# Mutating a nanobody against barwin

The target is barwin: QQANDVRATYHYYRPAQNNWDLGAPAVSAYCATWDASKPLSWRSKYGWTAFCGPAGPRGQAACGKCLRVTNPATGAQITARIVDQCANGGLDLDWDTVFTKIDTNGIGYQQGHLNVNYQFVDCRD

The starting nanobody, numbered sequentially along its chain: QLQLVESGGGLVQAGGSMRLSCAASRNIGDYLMGWHRQAPGKQRELVAKILLDVTNYADSVKGRFTISRDNTKNTVYLQMNSLKVEDTAVYYCAAKDFLTRAYYWGQGTQVTVSS

Folding the sequences together gives this model.
């Protein structure tokens, strides 16, 4: 599954500061319910994102899956893992581990969001 | 706005049991529901939480406390057994909406465990 021209906002999970703990009080991610006990190598393998569509599984079924996220304005790409829900109709990318990596020209920061393409991919766990 | 109202607190002897209830003003099926407590001079701490059928507990209460919910009554419960003096605190019901990241809190109910 994939989608194009998707709204991607950003959120500050601070994964490294929070020891990649999905259940830490400052993180409190939806997918922590099922994935908090995963080993550090799994939890830190990719940057984090919340996922709310428009194409793909919903709720628990989306947890732990991986997206290749592309900023089409620059061609920058990164793989991110779904750890949370959101309400913006698209993606809510962790600032440190995803958003800044594909906002290489700073325009997303200035506008408060990017428009991205995404594709579900194998996490290679 | 989601409103939460706790009840069931009071005075109980050590070793006793008590059940707290948290009534919600609307359907709570998609919320992370939880109980927190705050003893005098201490930070508020998580006691138990539940999302769907998955529960989690603070180490200090495992085996003694049970969180449950009844979605038909929009109510969450905390069954507290084998109570200790250190369980004395104000107990707060909480709900997290993952879509908006909002937290909602009740006003709290006092639990006092006497030796």
């Amino acid at each position: 599954q994939q989608a194009n021209d998707v709204r991607a906002t950003y959120h500050y999970y601070r994964p490294a500061q929070n020891n990649w703990d999905l259940g830490a009080p400052a993180v409190s991610a939806y997918c922590a319910t099922w994935d908090a006990s995963k080993p550090l190598s799994w939890r830190s393998k990719y940057g984090w994102t919340a996922f709310c569509g428009p194409a793909g599984p919903r709720g628990q079924a989306a947890c732990g899956k991986c997206l290749r996220v592309t900023n089409p304005a620059t061609g920058a790409q990164i793989t991110a893992r779904i750890v949370d829900q959101c309400a913006n109709g698209g993606l809510d990318l962790d600032w440190d581990t995803v958003f800044t990596k594909i906002d290489t020209n700073g325009i997303g920061y200035q506008q408060g969001h990017l428009n991205v393409n995404y594709q579900f991919v194998d996490c290679r766990d | 706005q989601l409103q939460l109202v706790e009840s069931g607190g009071g005075l109980v002897q050590a070793g006793g049991s008590m059940r707290l209830s948290c009534a919600a003003s609307r359907n709570i099926g998609d919320y992370l529901m939880g109980w927190h407590r705050q003893a005098p001079g201490k930070q508020r701490e998580l006691v138990a939480k539940i999302l769907l059928d998955v529960t989690n507990y603070a180490d200090s209460v495992k085996g003694r406390f049970t969180i449950s919910r009844d979605n038909t009554k929009n109510t969450v419960y905390l069954q507290m057994n084998s109570l200790k003096v250190e369980d004395t605190a104000v107990y707060y019901c909480a709900a997290k909406d993952f879509l908006t990241r909002a937290y909602y809190w009740g006003q709290g109910t006092q639990v006092t465990v006497s030796s």

All structures and mutational effects described here come from computation, and none was measured in an experiment.

## L99Y+R101H

Problem: With the starting nanobody as the baseline, what does the CDR3 double mutation L99Y+R101H do?

Solution: It is predicted to diminish binding greatly. In the baseline, binder L99 rests against target Q85. Binder R101 lies against target H11, hydrogen-bonds to Y13 and forms salt bridges with D84 and D92. The mutant has no reliable bound structure. Histidine is shorter than arginine and mostly uncharged, so it probably cannot keep those salt bridges, although the tyrosine may share the blame. Neither mutation is kept.

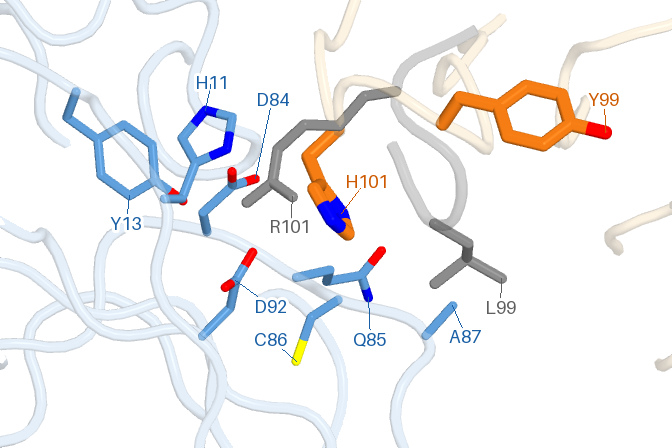
L99Y+R101H, with old side chains in gray, new ones in orange, and target H11, Y13, D84, Q85, C86, A87 and D92 in blue. In every panel, a dashed line is a polar contact in that particular model; a bond that most other predictions lack is treated as absent in the text.

## L51Y

Problem: How does L51Y, which puts an aromatic ring in CDR2, affect binding?

Solution: Predicted binding stays about the same, and the baseline is retained. Tyrosine touches the same helical target residues as leucine did, Y30, T33 and W34, while neighboring binder L52 loses its contact with target W34. This largely aromatic patch seems to accommodate the ring without rewarding it.

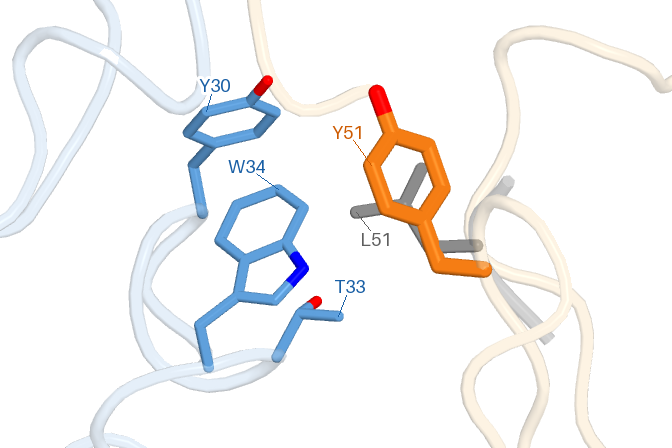
L51Y beside target Y30, T33 and W34.

## R101S

Problem: What happens when R101S places a small polar side chain in CDR3?

Solution: Binding is predicted to diminish sharply, so arginine stays. The mutant cannot be placed on barwin with confidence. Serine has neither the charge to pair with target D84 and D92 nor the reach to span H11 and Y13 as well. This single mutation suggests that the arginine network anchors the interface.

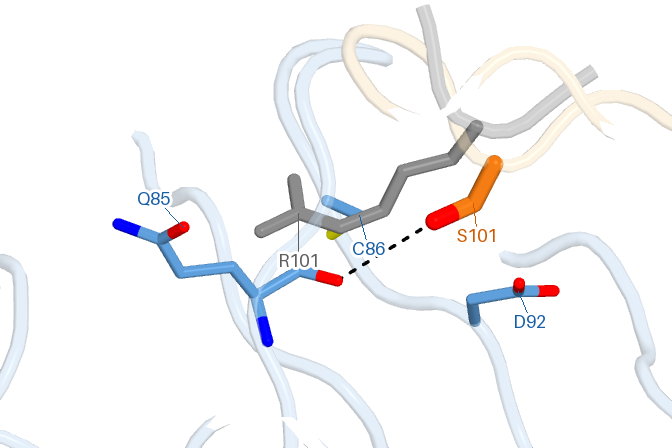
R101S with target Q85, C86 and D92, the old binder superimposed on the new pose.

## L99M

Problem: Does the flexible side chain introduced by L99M in CDR3 make a difference?

Solution: Little change in binding is predicted. Methionine preserves leucine's contact with target Q85 and also reaches C86 in the same loop. An added contact need not bring a net gain, perhaps because holding a flexible chain in place has a cost. The baseline keeps leucine.

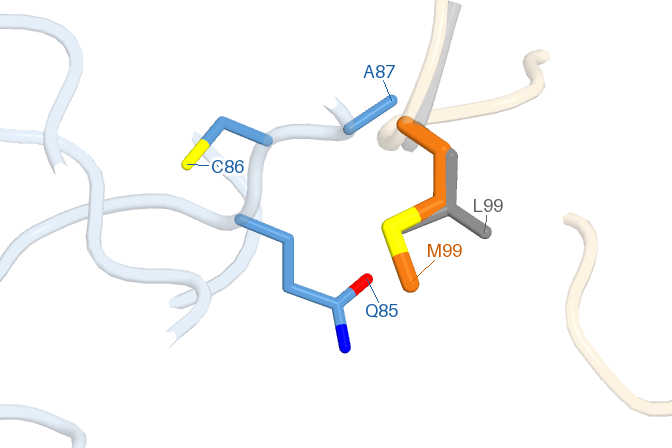
L99M next to target Q85, C86 and A87.

## V54W

Problem: How does the nanobody respond to V54W in CDR2?

Solution: This mutation is predicted to diminish binding and is dropped. Binder V54 sits against target T33, whereas the mutant's placement is too uncertain to assign contacts. The large, rigid indole may be hard to fit against this helical surface.

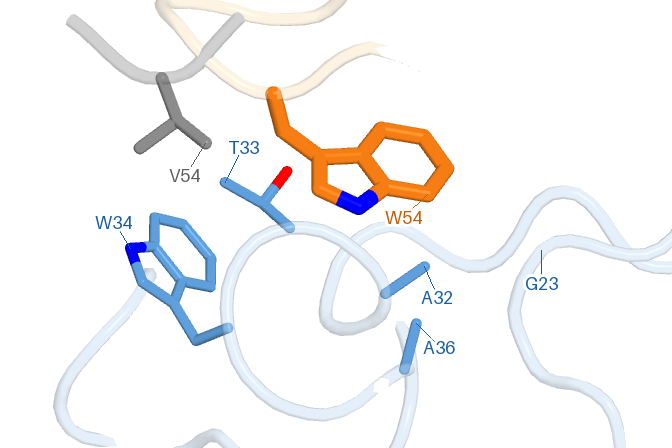
V54W with target G23, A32, T33, W34 and A36.

## L51I

Problem: L51I exchanges a CDR2 leucine for its isomer. What is the effect?

Solution: The exchange is predicted to diminish binding severely, and leucine remains. Binder L51 nestles against target Y30, T33 and W34, but no dependable complex emerges with isoleucine. Since the larger tyrosine is tolerated, shape is a likelier cause than size. Isoleucine branches at the beta carbon, right beside the backbone, which may disturb the packing or conformation of CDR2.

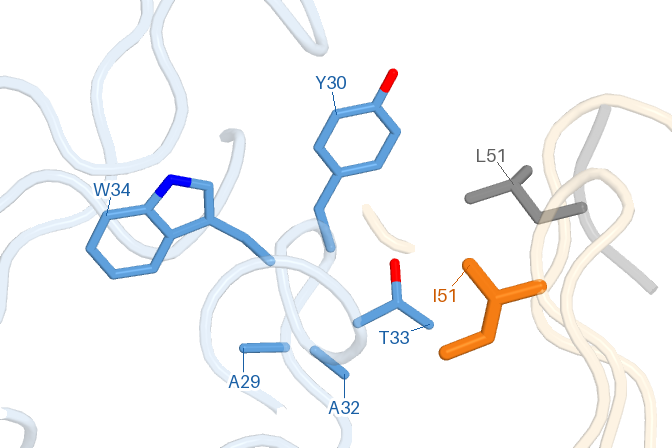
L51I with target A29, Y30, A32, T33 and W34.

## V54Y

Problem: What does V54Y do in CDR2?

Solution: It leaves predicted binding essentially unchanged and is not adopted. Tyrosine keeps valine's contact with target T33 and adds W34. Meanwhile, binder L51 loses target T33 and binder L52 loses target W34. The ring appears to take over packing from its neighbors, so gains and losses may cancel.

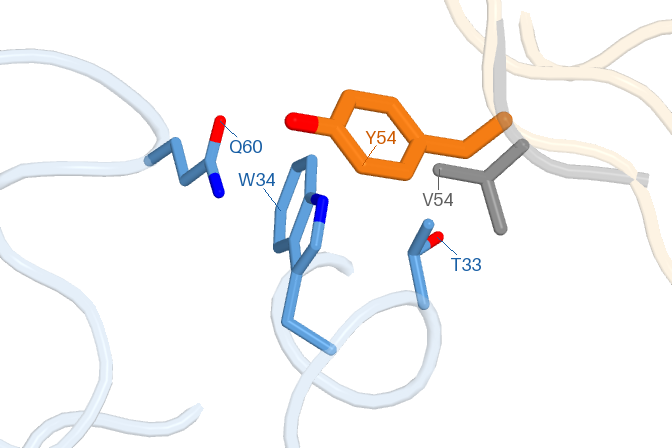
V54Y near target T33, W34 and Q60.

## L52W+Y103N

Problem: What follows from L52W+Y103N, which alters CDR2 and CDR3 together?

Solution: The pair is predicted to diminish binding greatly, so the baseline stands. Before the change, binder L52 touches target W34 and binder Y103 hydrogen-bonds to target S28. Afterward, the binding mode is uncertain. Tryptophan might crowd the helical patch, or asparagine might alter CDR3, but their effects cannot be separated.

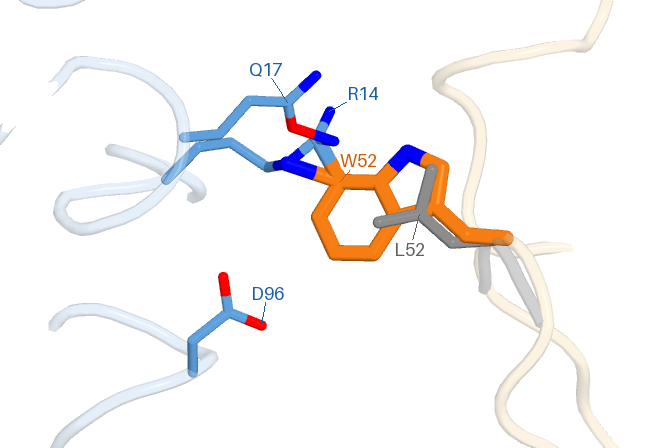
L52W with target R14, Q17 and D96, the old binder overlaid on the new pose.

## D53T+T100V

Problem: D53T+T100V removes a charge from CDR2 and a hydroxyl from CDR3. How does this mutant fare?

Solution: It is predicted to boost binding and becomes the baseline. Neither position touches barwin consistently, before or after, so contacts do not explain the gain. Both lie between binder residues that do touch the target and might influence how those are presented. This mutant alone cannot show which mutation matters.

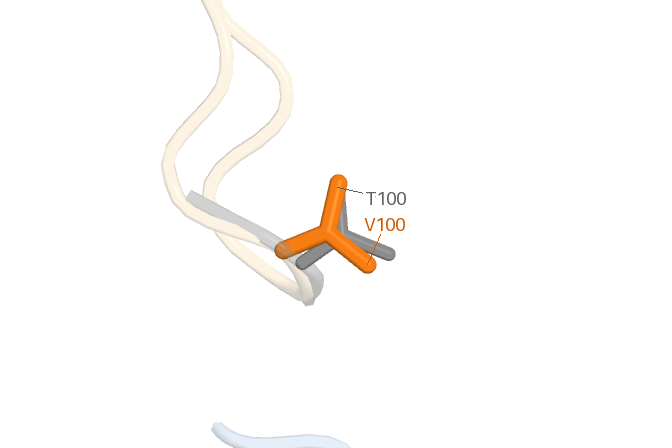
Binder T100V, with no target residue close enough to draw.

## G29A

Problem: What comes of adding a methyl group to the binder's CDR1 through G29A?

Solution: Binding is predicted to hold steady. Neither glycine nor alanine at this binder position makes a lasting contact with barwin, and the loop apparently tolerates the reduced backbone freedom. Glycine is retained.

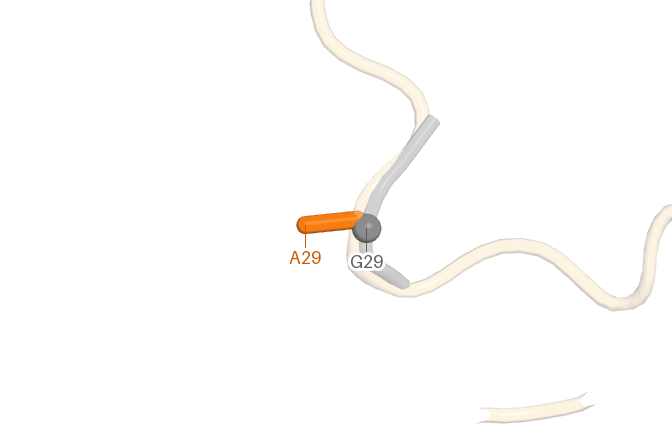
Binder G29A, with no target residue within drawing range.

## Y103E

Problem: How does Y103E, an aromatic-to-acidic change in CDR3, affect binding?

Solution: The mutation is predicted to boost binding, and it joins D53T+T100V in the baseline. Tyrosine's hydrogen bond to target S28 disappears, and glutamate finds no steady partner on barwin. That bond is evidently dispensable in the modelled complex, but the contacts leave the improvement unexplained.

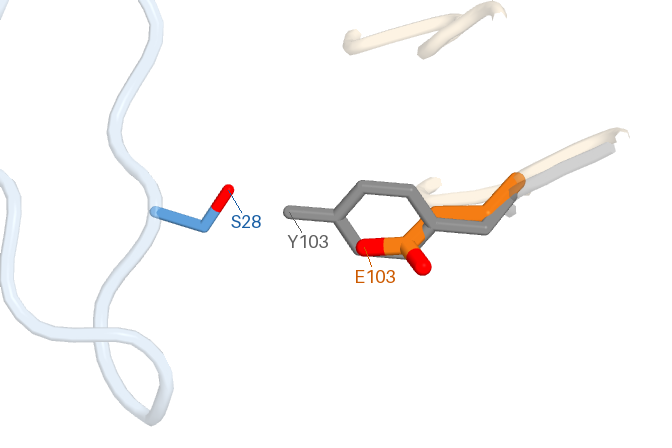
Y103E beside target S28.

## F98E

Problem: What does the same kind of exchange do elsewhere in CDR3, as F98E?

Solution: Here it is predicted to diminish binding drastically. The ring of binder F98 lies against target A29 and Y30, and with glutamate the nanobody has no well-defined position on barwin. A carboxylate is costly to strip of water and probably a poor substitute for a ring on this mostly nonpolar surface. Phenylalanine stays.

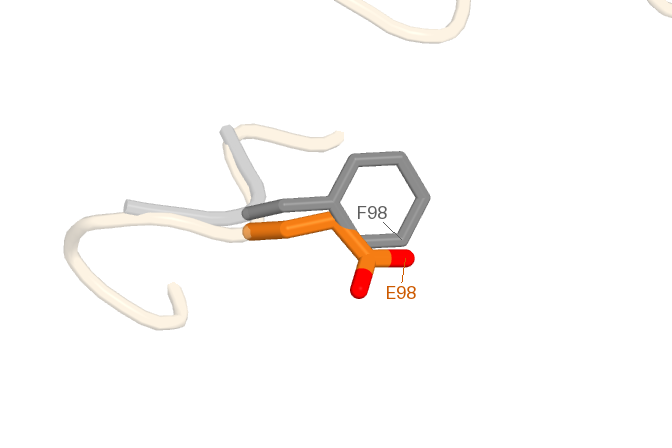
F98E, with the old binder superimposed on the new pose and no target residue near enough to draw.

## V54I

Problem: V54I lengthens a CDR2 side chain by one carbon. What is the result?

Solution: Predicted binding is greatly diminished, so valine is kept. In the current baseline, binder V54 touches target T33 and W34, while the mutant yields no trustworthy arrangement. Bulk alone cannot be the reason, because tyrosine is tolerated here in the starting nanobody. The position may be sensitive to exact shape, but the contacts do not settle the matter.

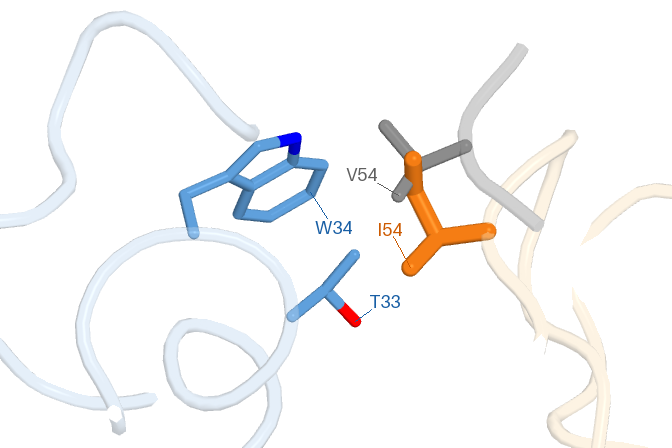
V54I alongside target T33 and W34.

## F98Y

Problem: What is the effect of giving a CDR3 ring a hydroxyl with F98Y?

Solution: No appreciable shift in binding is predicted, and the baseline keeps phenylalanine. Tyrosine maintains the packing against target A29 and Y30 and extends it to S28. Taken with F98E, this suggests that the aromatic ring is the useful feature and the hydroxyl adds little.

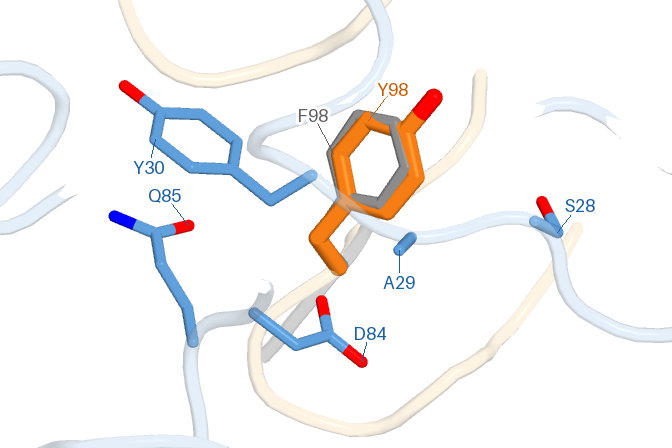
F98Y among target S28, A29, Y30, D84 and Q85.

## V100T

Problem: What happens when V100T restores the binder's original CDR3 threonine?

Solution: The reversal is predicted to diminish binding, so valine remains. Neither side chain contacts barwin steadily, yet the interface shifts: binder K96 gains packing against target S28, and binder L51 loses its contact with target W34. Valine and threonine are similar in shape, so the nonpolar character of valine may help indirectly, through the way CDR3 sits. This supports a role for T100V in the earlier double mutant, while the contribution of D53T is still unknown.

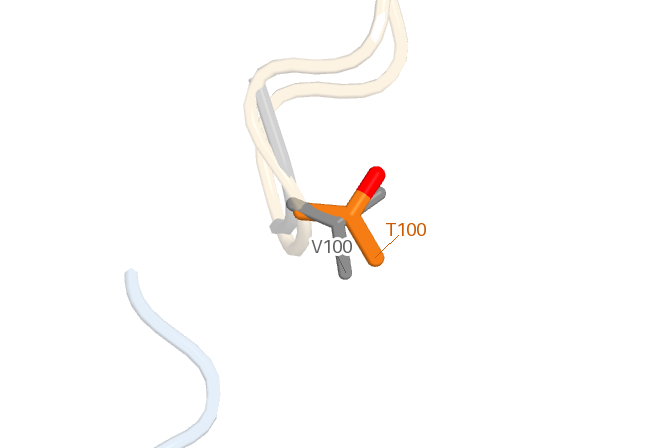
Binder V100T, with no target residue close enough to show.

## L99P

Problem: How does the nanobody fare when L99P introduces proline into CDR3?

Solution: Proline is predicted to boost binding and is carried into the baseline. Where leucine touches only target Q85, proline lies along Q85, C86 and A87. Its compact ring seems to suit this target loop, and its restricted backbone may hold CDR3 in a suitable shape. That would fit with L99M, which adds a contact but no rigidity and brings no clear gain.

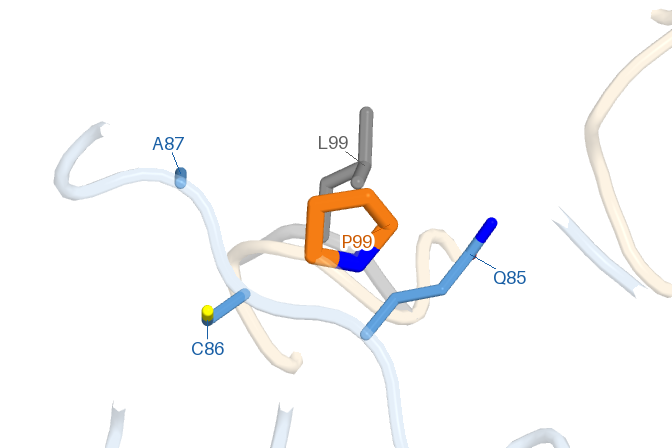
L99P with target Q85, C86 and A87.

## P99G

Problem: What does P99G do at the same CDR3 position?

Solution: Compared with proline, glycine is predicted to diminish binding. Packing along target Q85, C86 and A87 gives way to a hydrogen bond between the backbones of binder G99 and target A87. Binder L52 also picks up target Q60, and binder F98 picks up target S28. These additions apparently fail to offset the lost ring contacts and a more flexible loop. Proline is retained.

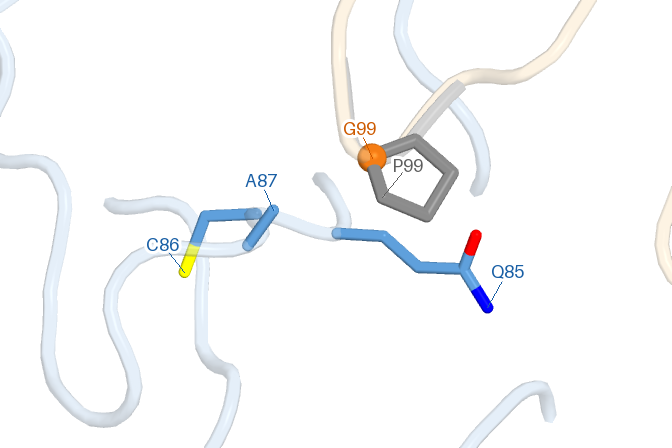
P99G near target Q85, C86 and A87.

## R101L

Problem: How does the aliphatic side chain of R101L perform in CDR3?

Solution: It is predicted to diminish binding steeply and is discarded. In the baseline, binder R101 leans on target H11, hydrogen-bonds to H11 and Y13, and pairs with the charges of D84 and D92. The mutant's bound structure is unreliable. A leucine side chain can form neither hydrogen bonds nor salt bridges, so it probably leaves this polar site unsatisfied.

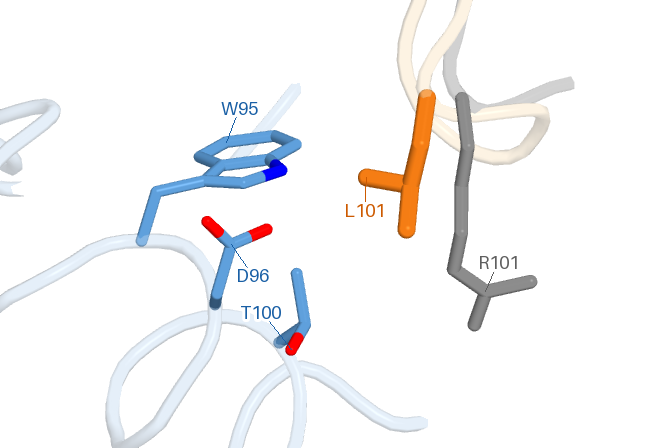
R101L with target W95, D96 and T100, the old binder laid over the new pose.

## R101F

Problem: What about an aromatic ring at that position, with R101F?

Solution: Binding is again predicted to diminish greatly, and arginine stays. No convincing complex emerges. Phenylalanine could in principle stack on target H11, but it cannot replace arginine's hydrogen bonds or its salt bridges to target D84 and D92. Every replacement tried here points to a need for reach, positive charge and hydrogen-bond donors together.

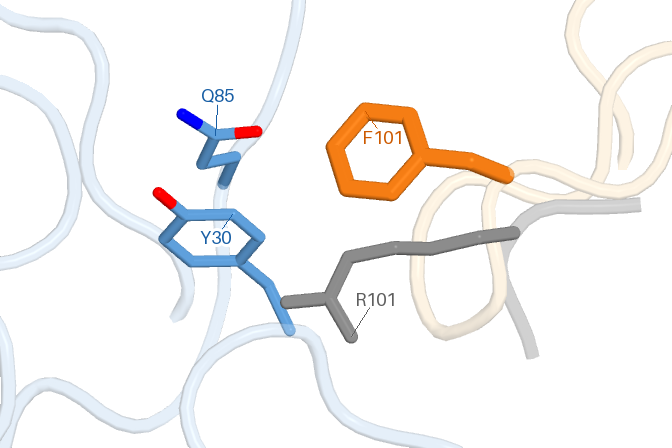
R101F with target Y30 and Q85, the old binder superimposed on the new pose.

## D53T+L99P+T100V+Y103E

The best design carries D53T+L99P+T100V+Y103E. Together these mutations are predicted to boost binding greatly over the starting nanobody, and the interface is modelled with confidence.

Its sequence is: QLQLVESGGGLVQAGGSMRLSCAASRNIGDYLMGWHRQAPGKQRELVAKILLTVTNYADSVKGRFTISRDNTKNTVYLQMNSLKVEDTAVYYCAAKDFPVRAEYWGQGTQVTVSS

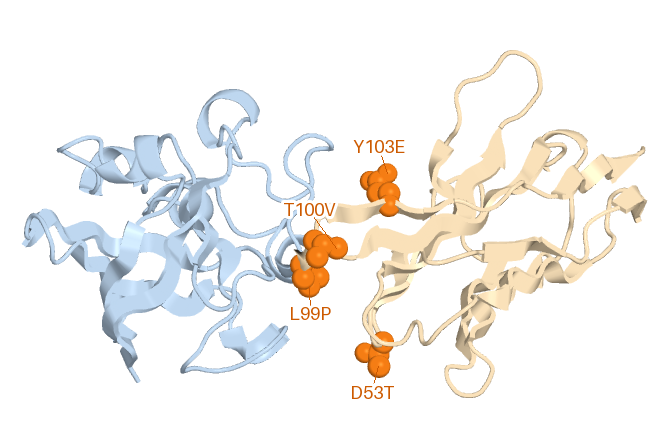
The whole final complex, with barwin in pale blue, the nanobody in pale orange and the side chains changed by D53T+L99P+T100V+Y103E as orange spheres.

## What barwin wants from a binder

The predictions favor an arginine at binder position 101, where it engages target D84, D92, H11 and Y13. Nearby in CDR3, they favor phenylalanine or tyrosine at 98 against target A29 and Y30, and proline at 99 along target Q85, C86 and A87. Binder K96 hydrogen-bonds to target S28, though its importance is untested.

In CDR2, binder L51, L52 and V54 provide nonpolar cover for the helical patch of target Y30, T33 and W34. Tyrosine is tolerated at binder 51 or 54 without a clear benefit. Away from the direct contacts, the predictions prefer valine to threonine at binder 100 and glutamate to tyrosine at 103.

The binder changes they disfavor most are replacing R101, putting glutamate at 98, and using isoleucine at 51 or 54, however conservative that looks. The pair L52W+Y103N also fares very poorly. Tryptophan at 54 and glycine in place of proline at 99 carry smaller but clear predicted costs.